Target, nitrogen regulatory protein P-II from a hydrothermal vent metagenome: MKLIRCYTRAENLDNIREKLFEAGAPGMSVMDALGIGKPLSQVEATGSDDASYLPQFKKRIMIEVAVDDKDCDDLVATLAEVCRTGSLGDGKIFIIPLDDAVRVRTGERGTQSLY

Starting antibody Fv: VH: EVQLQQSGPELVQPGASVKISCKTSGYTSTYDIFHWVKQSHGKSLEWIGGIFPLLLRISYKQSFKDKATLTVDKSSSTAYMELNSLTSEDSAVYYCATHKGRYWGQGTLVTVSA VL: DILLTQSPAILSVSPGERVSFSCRASQSVGRRLHWFQQRINGSPRLLIEYASKSFSGIPSRFSGSGSGTDFTLTINSVESEDIADYYCQQSYDKPRTFGSGTKLEIK

Computed backbone of the complex, before any changes:
């Protein structure tokens, strides 16, 4: 079992939802996030030799989907395609192994609790 | 526009190897899973395997594990399938396709002659 | 491996008729069943994904239905350009498998 965690631009949410369910995702969770990437622009660095540049927080969303191992690659490919522009801020996808999962309502465990 | 261009037909002797190329254009192959499919004359389609270059993962149908080798050259956006130890049973058209099957190569005819 | 059984092997119909193609899976594949058209000397063409979803570029006369083990592709009004072989394919488990196909002929 894997937990797929994706940080991306908030405007991608509707397209991600559509494409993940087309790809057979059993569900998804979305959270608001603030993120900071690498420092921007050499202009701030060159404007003052000793000036530090602080990147600004940007609004992001974080999406989580838990799936069986056999479905993981399909969903990662889908997220990567939807989120990519080639530009700074495309985000990151983390693939996290899961020891177990429990459906709270029924007590089902493992992959059957995800679907 | 997305295109998958495969290498041309191969006429080969038994025991030889062939390497079929599948070049993508208008599409970022680094972020997709590419599949290879065999179609013998007058027969249905048979999945050979798939390669996910982003995660360096390859899967094969069991019957093709010792027959086919899938690779990708990310810098040229080209996927490859090598078939070894060819026999007449390997004579077929071979296709590459994108993960969802929305785009297919034109097919590569492999003919294994005696 | 999940066996996909297509029936009939050949459908022969007149232009404008409604036709249906059957595909049965040896076990449940949920909605992960897809339909392909292959014209003579052509590559496979995706018609319907996930049992019933069409996409841009596919004529509206094509539709799909079913889930689990029983699936149907329907052409509401057959046209001469629809002469082809039709395959179902499952992506629920590896290896992905295809049905044996149904050939559509126009009288």
């Amino acid at each position: 079992m894997k937990l797929i965690r994706c940080y991306t631009r908030a405007e991608n949410l509707d397209n991600i939802r559509e494409k993940l369910f087309e790809a057979g995702a059993p569900g998804m969770s979305v959270m608001d996030a603030l993120g900071i990437g690498k420092p921007l622009s050499q202009v701030e660095a060159t404007g003052s030799d000793d000036a530090s540049y602080l990147p600004q927080f940007k609004k992001r969303i974080m999406i989580e989907v838990a799936v069986d191992d056999k479905d993981c690659d399909d969903l990662v490919a889908t997220l990567a395609e939807v989120c990519r522009t080639g530009s700074l801020g495309d985000g990151k996808i983390f693939i996290i192994p899961l020891d177990d999962a429990v459906r709270v309502r029924t007590g089902e465990r493992g992959t059957q609790s995800l679907y | 526009e997305v295109q998958l261009q495969q290498s041309g037909p191969e006429l080969v002797q038994p025991g030889a190897s062939v390497k079929i190329s599948c070049k993508t254009s208008g599409y970022t192959s680094t972020y997709d899973i590419f599949h290879w499919v065999k179609q013998s004359h007058g027969k249905s389609l048979e999945w050979i395997g798939g390669i996910f270059p982003l995660l360096l993962r390859i899967s094969y149908k069991q019957s093709f594990k010792d027959k086919a080798t899938l690779t990708v050259d990310k810098s040229s956006s080209t996927a490859y399938m090598e078939l070894n130890s060819l026999t007449s049973e390997d004579s077929a058209v071979y296709y590459c396709a994108t993960h969802k099957g929305r785009y297919w190569g034109q097919g590569t005819l492999v003919t294994v002659s005696a | 491996d999940i066996l996909l059984t297509q029936s009939p092997a050949i459908l022969s119909v007149s232009p404008g008729e409604r036709v249906s193609f059957s595909c049965r899976a040896s076990q449940s594949v949920g909605r992960r069943l897809h339909w392909f058209q292959q014209r003579i000397n052509g590559s496979p063409r995706l018609l319907i994904e996930y049992a019933s979803k069409s996409f841009s570029g596919i004529p509206s006369r094509f539709s799909g239905s079913g889930s689990g083990t029983d699936f149907t592709l329907t052409i509401n009004s057959v046209e001469s350009e629809d002469i082809a072989d039709y395959y179902c394919q499952q992506s629920y488990d590896k290896p992905r498998t295809f049905g044996s196909g149904t050939k559509l002929e126009i009288k």

The site is mostly helical and rich in acidic residues. The heavy chain covers the target helix carrying D73, D74, V76, A77 and A80, and reaches R84 in a loop and I95 in a strand. The light chain meets target E22, A23, K70 and D71.

Binder residues are labelled heavy or light, with sequential numbering along each chain. Each design is made from, and compared with, the best one so far, called the reference. All structures and outcomes here are computed predictions, and none has been checked by experiment.

## Design 1: heavy 52 and 99, light 32

The changes are heavy F52->Y / heavy H99->R / light R32->H. Heavy F52 rests against target D73, V76 and A77, and heavy H99 hydrogen-bonds to target D74. Light R32 forms salt bridges with target D71 and D74 and a hydrogen bond to the backbone of target A23.

The design comes out far behind in the prediction. It has no reliable placement on the target, and the loss cannot be assigned to any one change.

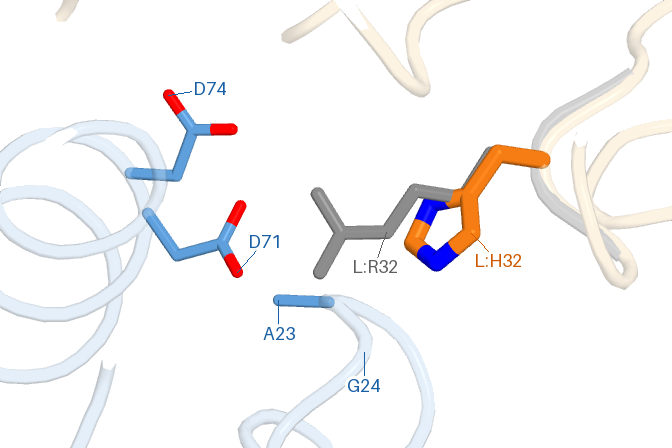
Light R32->H laid onto the reference pose, with the old side chain gray, the new one orange, and target A23, G24, D71 and D74 blue. The close-ups each come from a single predicted structure, whose polar contacts are dashed; the description keeps to bonds found in a majority of the models.

## Design 2: heavy 31

Heavy Y31->F removes the hydroxyl from a CDR-H1 ring that lies against target A80 and R84.

Predicted affinity decreases, and the binding geometry becomes uncertain. The tyrosine shows no hydrogen bond to the target, so its contacts do not explain the loss.

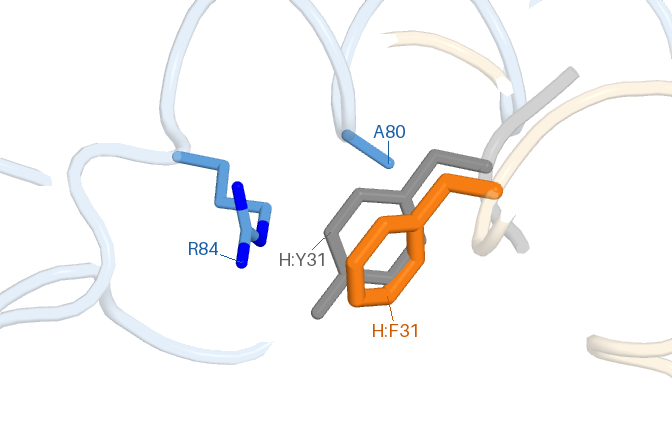
Heavy Y31->F beside target A80 and R84.

## Design 3: heavy 28 and 33, light 50

Heavy T28->W / heavy I33->Y / light Y50->W puts a larger aromatic side chain at each position. Heavy T28 grazes target R84, heavy I33 sits against target D73 and A77, and light Y50 covers target E22 and A23.

This is expected to be a much weaker binder, with no dependable bound structure. The added bulk may not fit against the helices, though the changes are not tested separately.

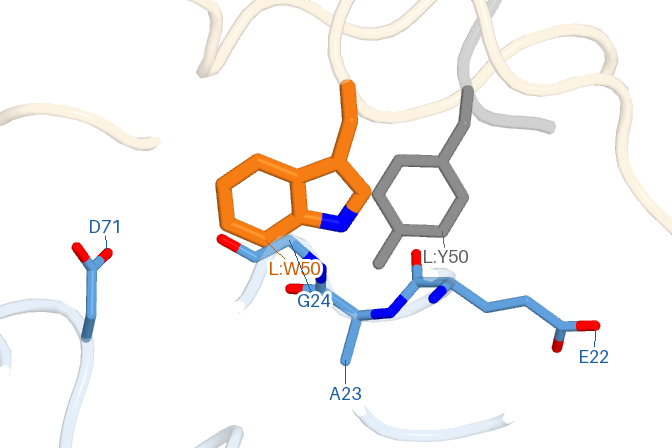
Light Y50->W with target E22, A23, G24 and D71.

## Design 4: heavy 52, light 50 and 53

Heavy F52->L / light Y50->F / light K53->Y alters the second CDR of both chains. Heavy F52 contacts target D73, V76 and A77. Both light residues lean on target E22, and light Y50 also meets target A23.

Predicted affinity decreases sharply, and the new contacts cannot be read with confidence. Losing the heavy-chain ring, or a positive charge beside target E22, could each contribute.

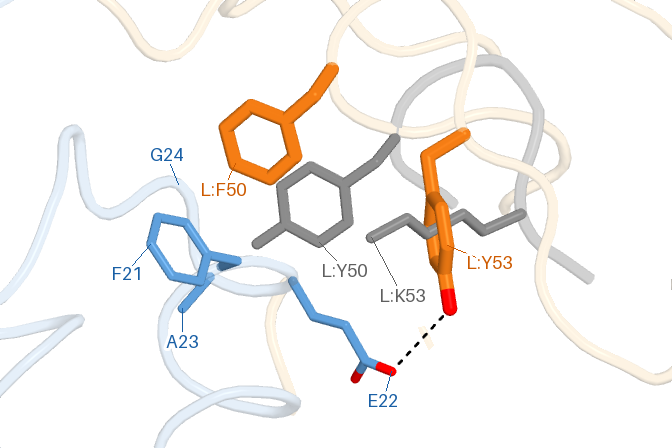
Light Y50->F / light K53->Y near target F21, E22, A23 and G24.

## Design 5: heavy 31 and 52, light 32

Heavy Y31->D / heavy F52->L / light R32->S makes each side chain smaller. Heavy Y31 lies on target A80 and R84, and heavy F52 on target D73, V76 and A77. Light R32 bonds to target A23, D71 and D74.

In the prediction, the design comes out well behind and finds no clear position. It probably gives up too much packing surface and charge pairing at once.

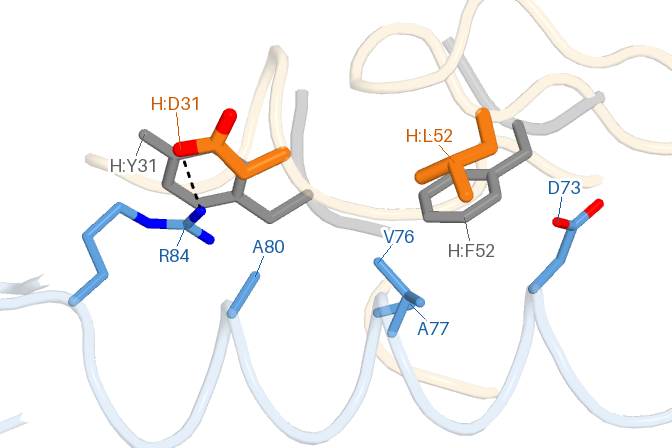
Heavy Y31->D / heavy F52->L with target D73, V76, A77, A80 and R84.

## Design 6: light 32

Light R32->H now appears alone. It replaces the CDR-L1 arginine that pairs with target D71 and D74 and hydrogen-bonds to the backbone of target A23.

A much weaker binder is expected, and the Fv is no longer placed reliably. Histidine is shorter and mostly neutral, so it likely cannot reach across these groups or balance their charge. This change could by itself account for the result of design 1.

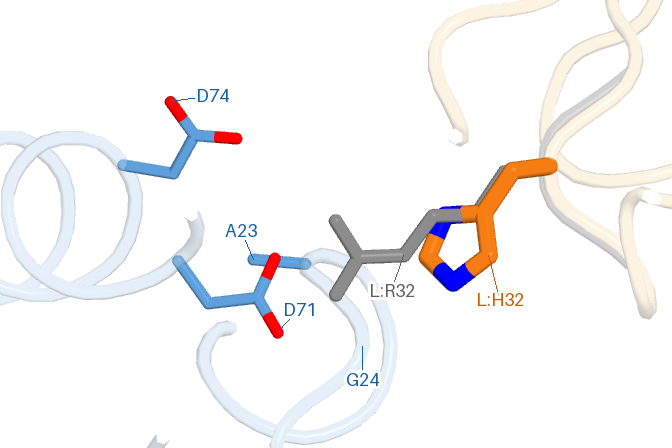
Light R32->H overlaid on the reference pose, among target A23, G24, D71 and D74.

## Design 7: heavy 52 and 102, light 32

This design combines heavy F52->W / heavy R102->K / light R32->H. Heavy F52 lies over target D73, V76 and A77, while heavy R102 is near the like charge of target K19. Light R32 holds target A23, D71 and D74.

The combination comes out far behind in the prediction, without a trustworthy pose. Since the light-chain histidine is damaging alone, little can be learned about the heavy-chain changes.

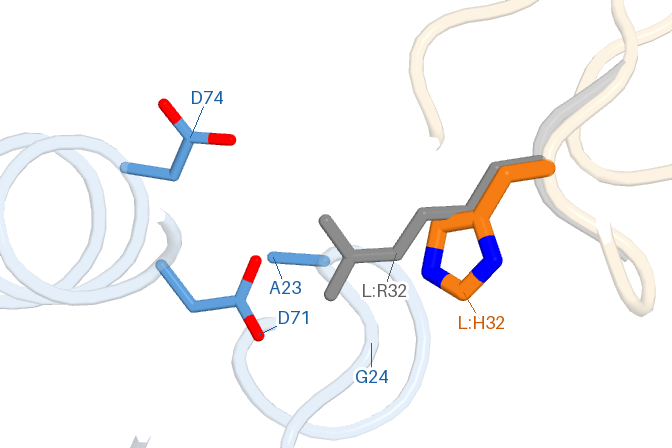
Light R32->H from this design, set on the reference pose beside target A23, G24, D71 and D74.

## Design 8: heavy 27 and 52, light 50

The changes are heavy Y27->H / heavy F52->P / light Y50->F. Heavy Y27 only brushes target E81, whereas heavy F52 packs against target D73, V76 and A77, and light Y50 against target E22 and A23.

There is a large decrease in predicted affinity, and the bound arrangement is unresolved. Proline removes the aromatic surface and may distort CDR-H2, but its effect is not isolated.

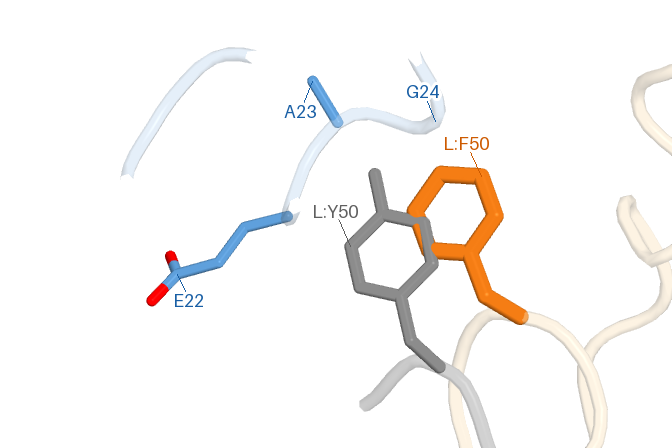
Light Y50->F next to target E22, A23 and G24.

## Design 9: heavy 100

Heavy K100->H replaces a CDR-H3 lysine that has no persistent contact with the target.

Predicted affinity is essentially unchanged, so the starting design remains the reference. The histidine just reaches target T78, and light R96 gains a salt bridge with target D74, with no evident net benefit. The position seems tolerant, perhaps because it is peripheral.

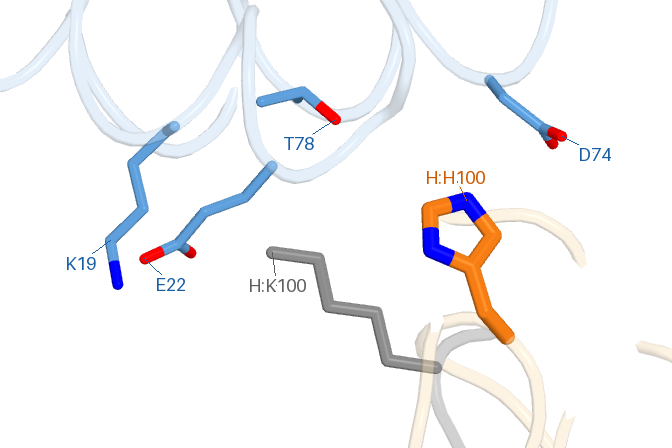
Heavy K100->H with target K19, E22, D74 and T78.

## Design 10: heavy 55

Heavy L55->V shortens the CDR-H2 side chain that meets target I95.

The result is expected to be a far weaker binder, and its placement is uncertain. Valine is still hydrophobic, but it branches closer to the backbone and may fall short of the target strand.

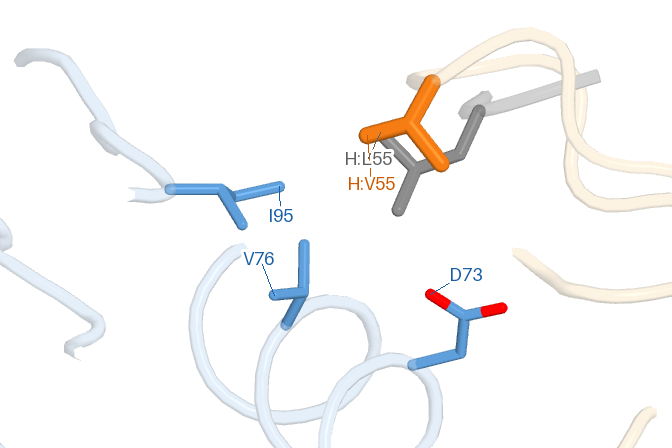
Heavy L55->V near target D73, V76 and I95.

## Design 11: heavy 33

Heavy I33->F puts a ring where the CDR-H1 isoleucine fits against target D73 and A77.

It comes out far behind in the prediction, with no well-defined complex. The space against the helix may be too tight for an aromatic ring, which would also fit the result with tyrosine in design 3.

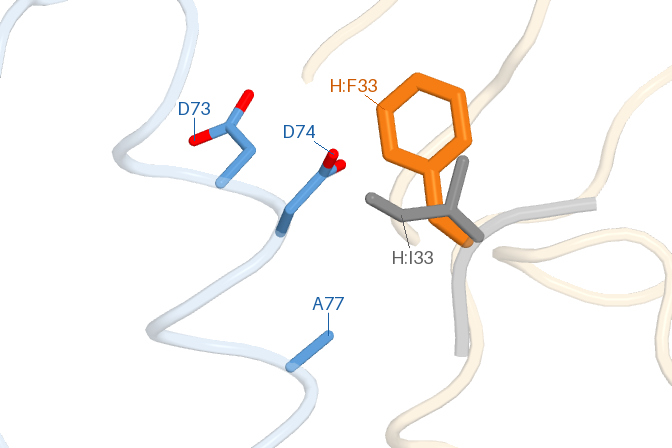
Heavy I33->F facing target D73, D74 and A77.

## Design 12: heavy 57

Heavy R57->H replaces a CDR-H2 arginine that lies against target D73 and forms a salt bridge with it.

Predicted affinity increases, and this design becomes the reference. The histidine keeps the packing on target D73 and hydrogen-bonds to it. Elsewhere, heavy T28 settles against target R84, and light R32 comes near the like charge of target K70. A compact hydrogen-bonding partner may let the heavy chain sit better than the long arginine does.

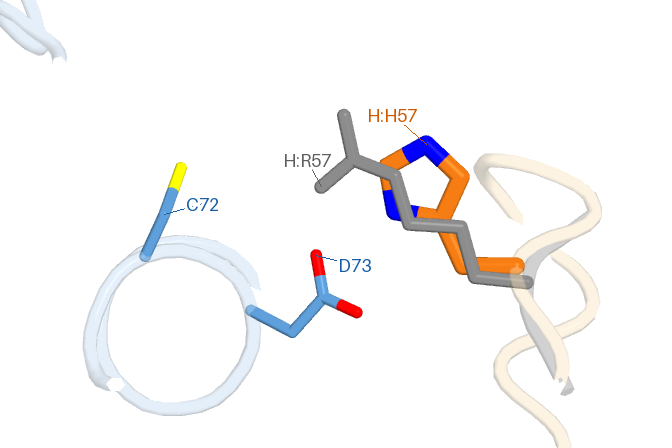
Heavy R57->H beside target C72 and D73.

## Design 13: heavy 99

Heavy H99->R, previously part of design 1, is the only change to the new reference. The CDR-H3 histidine touches target D74 and hydrogen-bonds to it.

The design comes out ahead in the prediction, and the change is carried forward with heavy H57. The arginine runs along target A77, hydrogen-bonds to target T78 and forms a salt bridge with target E81. Target D74 is taken up by packing from heavy I33 and a salt bridge from light R96. The gain likely comes from reaching farther along the helix while that aspartate stays paired.

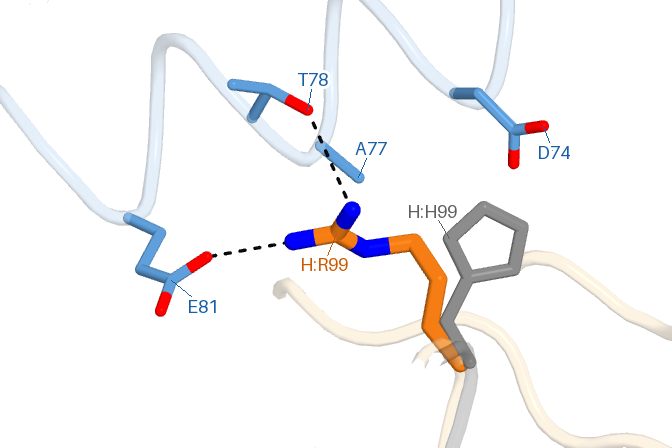
Heavy H99->R along target D74, A77, T78 and E81.

## Design 14: heavy 52, light 50 and 94

The changes are heavy F52->M / light Y50->K / light K94->W. Heavy F52 still covers target D73, V76 and A77, light Y50 rests on target E22, and light K94 makes marginal contact with target K70.

Predicted affinity decreases greatly, leaving no credible pose. Loss of aromatic packing is a plausible cause, although the new tryptophan could also interfere.

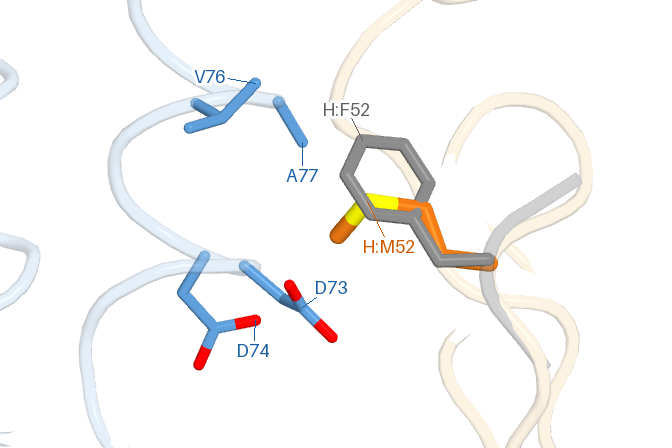
Heavy F52->M laid onto the reference pose, with target D73, D74, V76 and A77.

## Design 15: heavy 28, 31 and 34

Heavy T28->D / heavy Y31->F / heavy F34->I reworks CDR-H1. Heavy T28 contacts target R84, heavy Y31 contacts target A80 and R84, and heavy F34 has no consistent target contact.

This is expected to be a stronger binder, and all three changes enter the reference. Heavy D28 keeps its packing and adds a salt bridge with target R84. Heavy F31 touches the same residues as the tyrosine, and heavy I34 makes no lasting contact. The new charge pair is a plausible explanation, but no design isolates it. Heavy Y31->F alone is unfavorable in design 2, so its cost is either outweighed here or dependent on its surroundings.

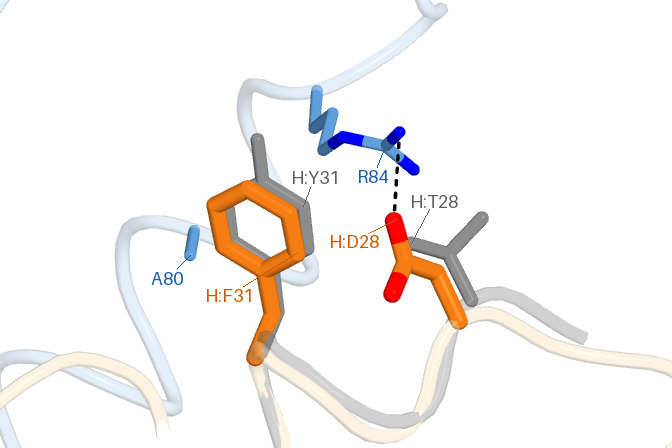
Heavy T28->D / heavy Y31->F beside target A80 and R84.

## Design 16: light 32

Light R32->V introduces a small hydrophobic side chain. In the reference, the arginine lies on target A23 and G24, hydrogen-bonds to the backbone of target A23 and pairs with target D71, while sitting near the positive target K70.

The design comes out behind in the prediction and is not kept. Valine only skims target E22. Light Y50 regains contact with target A23, but the backbone hydrogen bond between light Y92 and target K70 is lost, as is the salt bridge from light R96 to target D74. The arginine may therefore help position the neighboring CDR-L3 as well as making its own bonds.

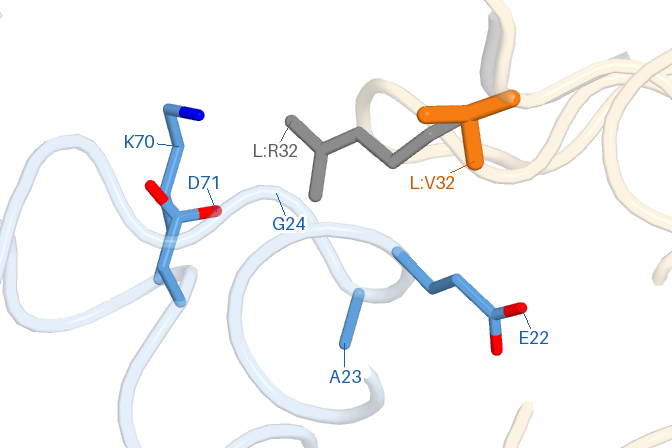
Light R32->V with target E22, A23, G24, K70 and D71.

## The best design and what the target favors

The best overall is design 15: VH: EVQLQQSGPELVQPGASVKISCKTSGYDSTFDIIHWVKQSHGKSLEWIGGIFPLLLHISYKQSFKDKATLTVDKSSSTAYMELNSLTSEDSAVYYCATRKGRYWGQGTLVTVSA VL: DILLTQSPAILSVSPGERVSFSCRASQSVGRRLHWFQQRINGSPRLLIEYASKSFSGIPSRFSGSGSGTDFTLTINSVESEDIADYYCQQSYDKPRTFGSGTKLEIK

It carries heavy T28->D / Y31->F / F34->I / R57->H / H99->R, with the light chain unchanged. It comes out far ahead of the start in the prediction, although confidence in its modelled interface is only moderate.

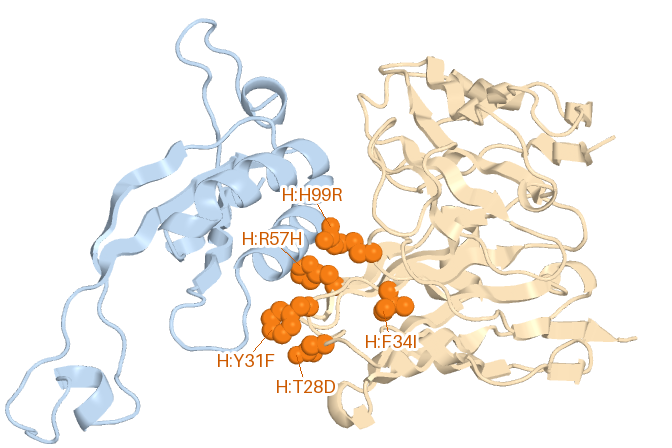
The whole final complex, with the target pale blue, the binder pale orange, and side chains that differ from the start as orange spheres.

The predictions favor long, positive side chains that reach the target's acids: light R32 at target D71 and the A23 backbone, light R96 at target D74, and heavy R99 at target E81. Light K53 also pairs with target E18 and E22 in the final model. Fit appears to matter alongside charge, since histidine is preferred to arginine at heavy 57, facing target D73. Near target R84, the favored combination includes an aspartate at heavy 28 and an aromatic ring at heavy 31.

For packing, the predictions favor a compact isoleucine at heavy 33 against the helix and the length of leucine at heavy 55 against target I95. They also support keeping the rings of heavy F52 and light Y50, though these are only ever replaced together with other residues. The changes they disfavor are an aromatic ring at heavy 33, a shorter side chain at heavy 55, and a short or neutral replacement for light R32.